Engineer: The target is a bacterial DUF695 domain-containing protein: MTTTEKILLEKYAVKYFIEAYPKPLEELEHSDKPDFTLIDKSDNSKIGVEIAHLWHDKEEAKLLLGRSTPTAHGIMCANDLIEVLNTLLDKKATKIEGYKTHDKYFLVIRVASPIFDKSTFDMYEKDIICPENRYDEIWLVLDEGNGRWTGLKQIKPNNII

The starting design is a 63-residue minibinder: MSEEEERERLRESLKKQLEELERMMDRIRRSGSSSGPEELRYLRRMYIQMKEILEIVEELLEQ

Modelled complex:
Amino acid sequence: MTTTEKILLEKYAVKYFIEAYPKPLEELEHSDKPDFTLIDKSDNSKIGVEIAHLWHDKEEAKLLLGRSTPTAHGIMCANDLIEVLNTLLDKKATKIEGYKTHDKYFLVIRVASPIFDKSTFDMYEKDIICPENRYDEIWLVLDEGNGRWTGLKQIKPNNII
Amino acid sequence: MSEEEERERLRESLKKQLEELERMMDRIRRSGSSSGPEELRYLRRMYIQMKEILEIVEELLEQ
């Protein structure tokens, strides 16, 4: 994946996160460590955002970037996607070491799978494993079920009792 | 290659991919295959994502 492709996918993810987030966020900076600095216009706090992409299959990344021939793939198991998510959460748990100082840190995960939507993640919520980490909030940006990636699911703080 | 040149290449690649997806969906729709509806759902959702990525590329090129 090229630098331009990485930047593009990061802008795609943060665009939908900003649109769906319940507070008025604005982009201040797109850089490295963290990927974005946003400002919450309601209290002027600065938020460092790390972007990740949840791919069920690496071919999905290539397809979305125009690098492979479109094909009609078979149905993938939702449990496999949850396992990929858990691996991603574990990998990201220590990511913000050495980052610029911000008021808060968010992890924003773009669910890139064209098969699964918010209801899938709601159904398997108890199987999501979020290890100890330094993020204040962790979010999935996902399809609400109508083919539009404007939905959010909060992983941290976890609102399940 | 400059970022501007790479963005232009990506735009053209995505446009070609979207056209190919449209043709593929048309072929599946006309085939009447029992797996056709599921394949179309997958391809439509992929198509939506690629269109949205193309919009962002075009916005970046206008800056």

Where does it sit?

Analyst: Its two helices cover a helical patch of the target around L8, Y12, L64 and L65, and reach loops bearing P70, P114 and W149. All structures and binding effects here are predicted by computation, not measured. Each mutant is compared with the reference, the best design so far.

Engineer: What do Y42F and I53L do together?

Analyst: In the binder's second helix, Y42 rests against target A72, H73, P114 and I115, and I53 against L8, Y12 and L64. The pair is favored by the calculation and becomes the reference. F42 keeps the same neighbors, while L53 also reaches target L9. A better nonpolar fit is plausible, though neither substitution can be credited alone.

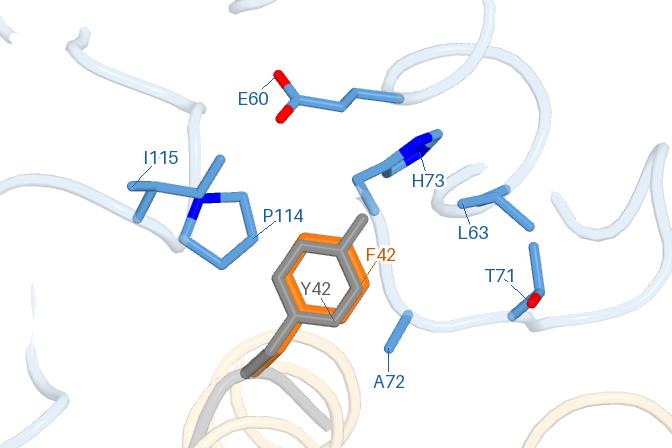
Y42F near target H73, P114 and I115, with the old side chain gray, the new one orange and target residues blue. In every panel, a dashed line is a polar contact in that particular model; the description keeps to bonds found in a majority of the models.

Engineer: And R45S?

Analyst: Binder R45 forms a salt bridge with target D143, hydrogen-bonds to the P114 backbone and touches W149. The calculation sees little difference, so R45 stays. Serine retains only contact with P114, suggesting that arginine's polar links add little net benefit.

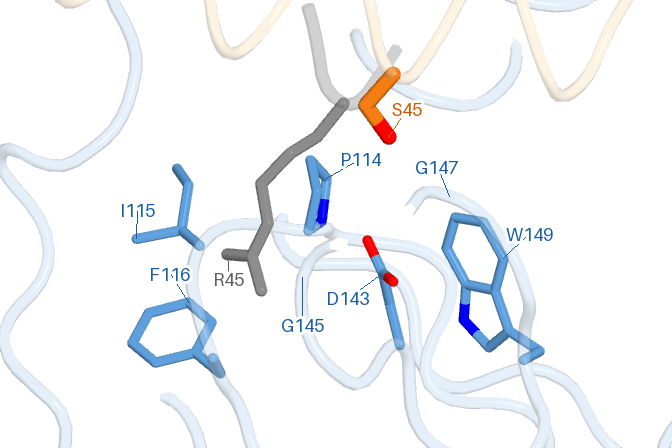
R45S beside target P114, D143 and W149.

Engineer: What about Q49F?

Analyst: Binder Q49 lies among target Y12, L64 and W149, hydrogen-bonding to R110 and the A112 backbone. This mutant is strongly disfavored. It has no reliable placement, so the cause is uncertain, but a rigid ring may be too bulky here.

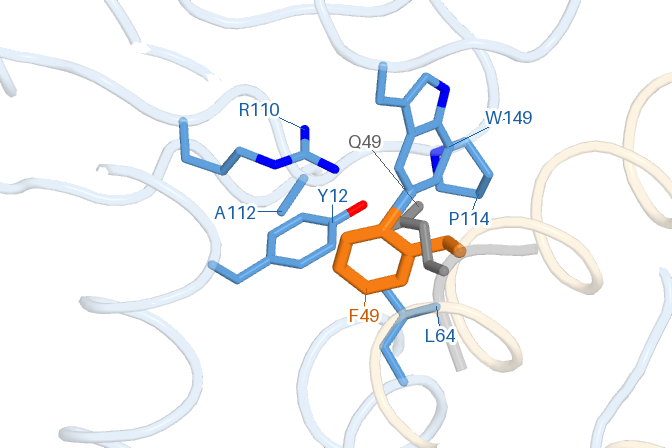
Q49F among target Y12, L64, R110 and W149.

Engineer: Suppose R45M comes with L53P?

Analyst: Binder R45 pairs with target D143, and L53 nestles against L8, L9, Y12 and L64. The calculation strongly disfavors the combination and gives no dependable complex. Proline probably disrupts the second helix, although its effect is not isolated.

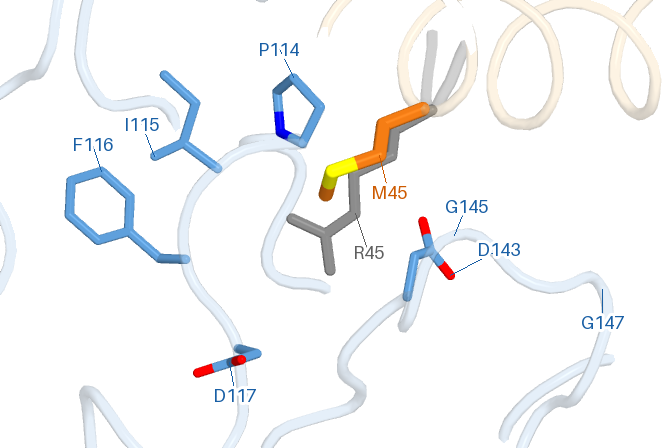
R45M near target P114 and D143.

Engineer: How do E6F and F42L fare?

Analyst: E6, in the binder's first helix, touches target T2 and T4 near the like-charged E5, while F42 meets A72, H73, P114 and I115. Together the substitutions are strongly disfavored, with no trustworthy arrangement to inspect. Leucine may fill the space between the loops less well than a ring, but E6F could also be responsible.

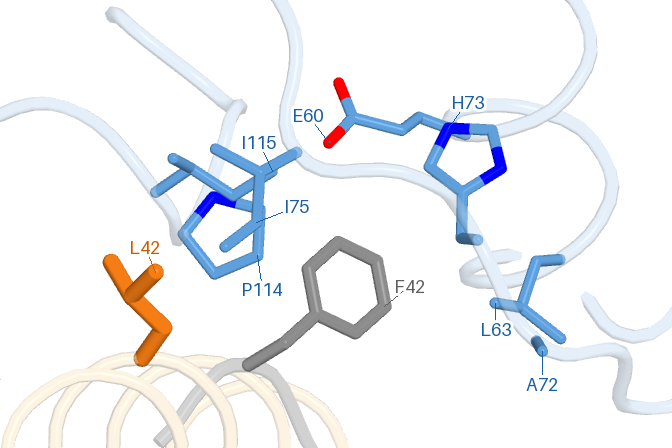
F42L beside target A72, H73, P114 and I115.

Engineer: What happens with R9F and E39P?

Analyst: Binder R9 makes a salt bridge to target E5, close to R67, and binder E39 touches A72. The mutant is disfavored by the calculation, and its position on the target is unclear. Losing the charge pair or putting proline early in the second helix might each contribute.

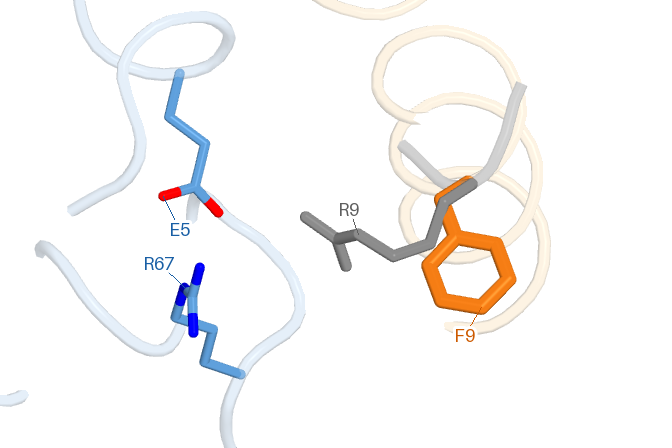
R9F near target E5 and R67.

Engineer: And I56V?

Analyst: Binder I56 leans on target L8, K11 and Y12. The calculation favors valine, which is carried forward. V56 keeps L8 and Y12, and binder E59 gains a salt bridge with target K15. The smaller side chain may let the helix settle differently.

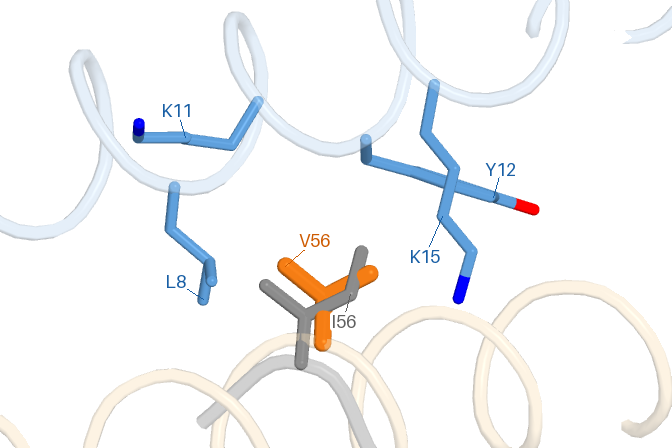
I56V against target L8, K11, Y12 and K15.

Engineer: What does R7F do?

Analyst: R7, in the binder's first helix, only grazes target T4. This substitution is favored and joins the reference. F7 lies against target T4 and I7, probably covering nonpolar surface that suits a ring better than a charged group.

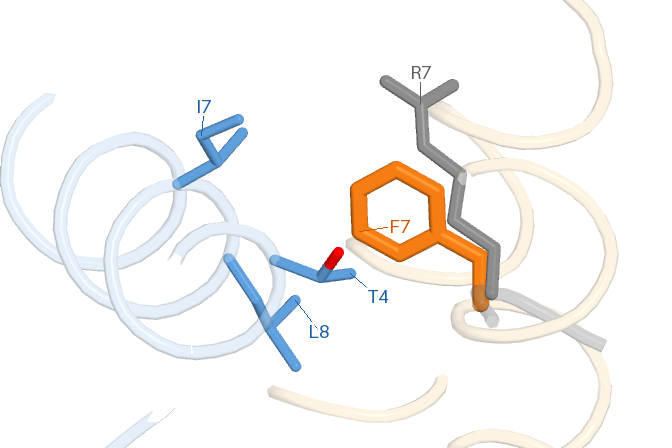
R7F beside target T4, I7 and L8.

Engineer: How about E20H?

Analyst: Binder E20 hardly reaches target T69 and P70. The calculation is essentially indifferent, and E20 remains. Histidine is just as peripheral, which likely explains the result.

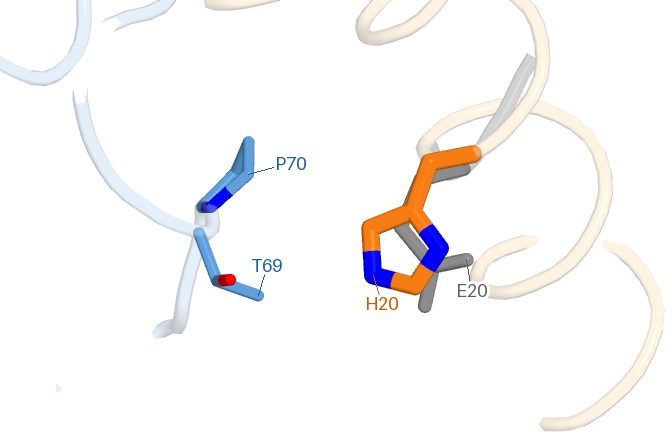
E20H near target T69 and P70.

Engineer: And L53N?

Analyst: Binder L53 contacts target L8, Y12 and L64. Asparagine is strongly disfavored by the calculation. No reliable complex emerges, but the likely cost is burying a polar amide in a greasy patch that accepts both leucine and isoleucine.

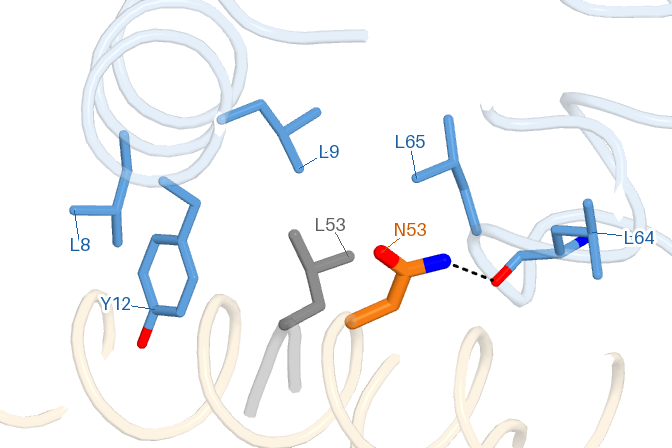
L53N among target L8, Y12 and L64.

Engineer: What comes of S13R?

Analyst: Binder S13 hydrogen-bonds to the backbone of target G66. Favored by the calculation, this mutant becomes the reference. R13 lies along G66, bonds to the L65 backbone and forms a salt bridge with target E5. Its longer reach seems to outweigh having the target's positive R67 nearby.

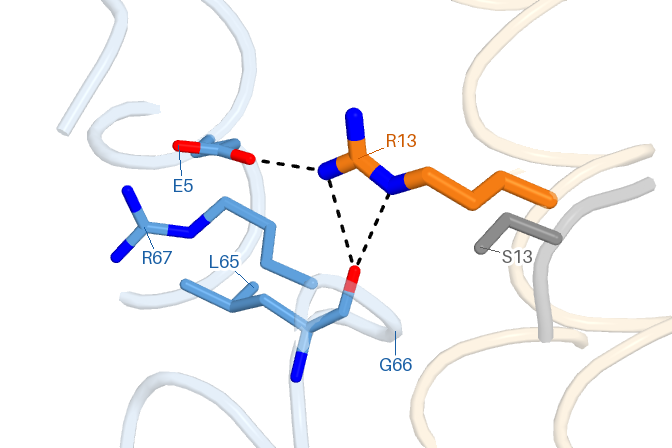
S13R beside target E5, L65, G66 and R67.

Engineer: What if V56I restores the original residue?

Analyst: Binder V56 now touches target L8, K11 and Y12. The result is about even, so valine stays. Isoleucine meets the same residues, while binder E59 loses its bridge to K15. The contacts do not explain why the earlier preference for valine fades.

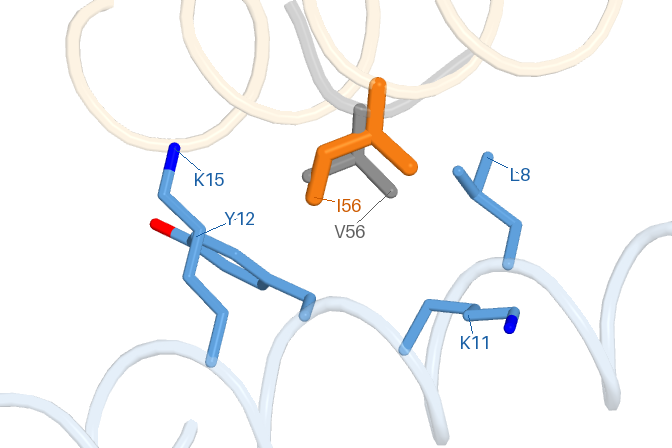
V56I against target L8, K11, Y12 and K15.

Engineer: And R41L with L60W?

Analyst: Binder R41 forms a salt bridge with target D117 and bonds to the I115 backbone, while L60 rests on L8 and K11. The calculation disfavors this pair. L41 has no consistent partner, and W60 keeps only K11. Either loss could matter, despite new contacts elsewhere.

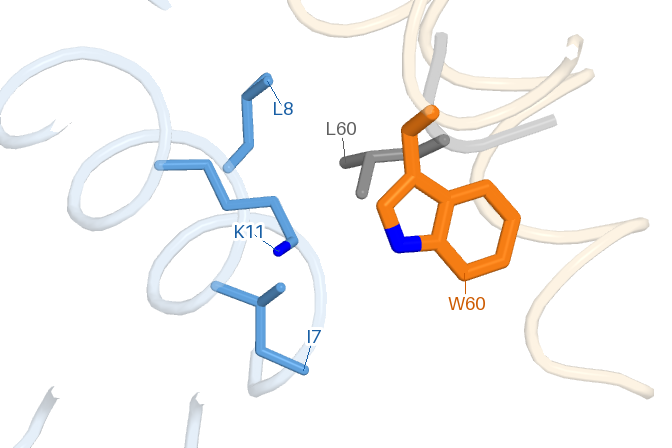
L60W near target I7, L8 and K11.

Engineer: How does L14F compare?

Analyst: Binder L14 sits against target L65. The mutant is neither favored nor disfavored, leaving the reference unchanged. F14 adds contact with target L8, but binder L10 and L60 lose theirs, so the ring may simply redistribute the packing.

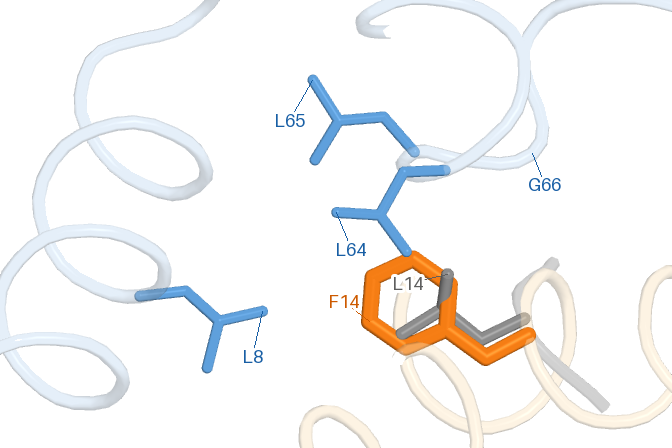
L14F beside target L8 and L65.

Engineer: What about Q49L plus E52Q?

Analyst: Binder Q49 bonds to target R110 and the A112 backbone and touches W149. Binder E52 bonds to Y12 and lies against Y16. The pair is favored by the calculation, and both are kept. L49 fits against A112, P114 and W149, while Q52 retains the tyrosines and adds hydrogen bonds to R110 and the R148 backbone. Q52 may take over the polar role, with leucine fitting where phenylalanine apparently does not, but their separate contributions are unknown.

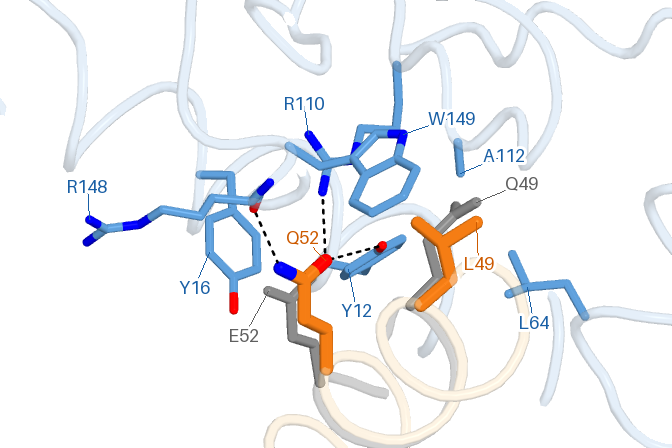
Q49L and E52Q among target Y12, R110, A112, R148 and W149.

Engineer: And E3M?

Analyst: E3, near the binder's amino terminus, just brushes target I7. The calculation shows no clear preference, so E3 stays. Methionine reaches T4 and I7, but may be too exposed at this edge to matter.

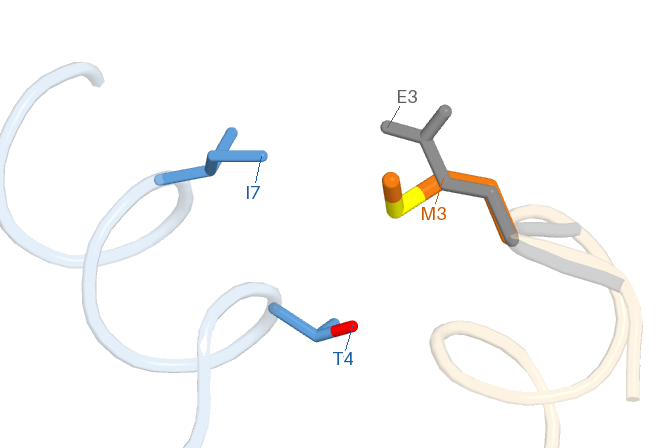
E3M near target T4 and I7.

Engineer: Which design is best overall?

Analyst: The one carrying R7F, S13R, Y42F, Q49L, E52Q, I53L and I56V. It is strongly favored over the start, and its interface is predicted with confidence.

Its sequence is: MSEEEEFERLRERLKKQLEELERMMDRIRRSGSSSGPEELRFLRRMYILMKQLLEVVEELLEQ

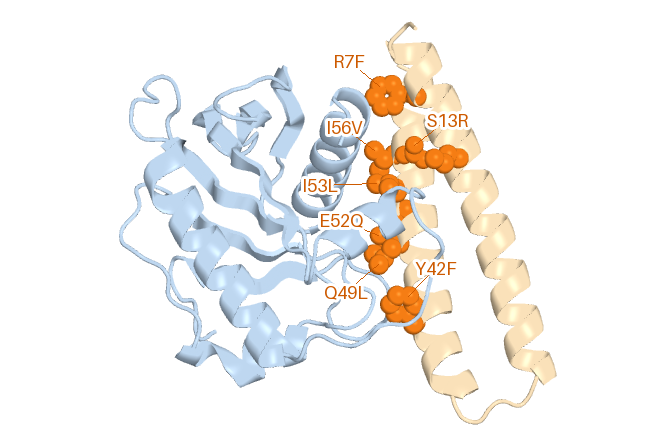
The final complex, with the target pale blue, the binder pale orange and side chains that differ from the start as orange spheres.

Engineer: So what does this target want from a binder?

Analyst: The predictions favor a nonpolar core over target L8, Y12 and L64, with an aliphatic residue at binder position 53 and valine or isoleucine at 56. Toward the target's loops, they favor phenylalanine at 42 and leucine at 49 alongside a hydrogen-bonding glutamine at 52, though that evidence comes from paired substitutions. On the first helix, they favor a ring at 7 against target T4 and I7, and arginine at 13 reaching target E5.

The substitutions at binder positions 3, 14 and 20, and serine at 45, make little predicted difference. The clearest things to avoid are asparagine at 53 and phenylalanine at 49. Less certainly, because each comes with another substitution, the predictions also argue against proline in the second helix, tryptophan at 60, and giving up the ring at 42 or the salt bridges of R9 and R41.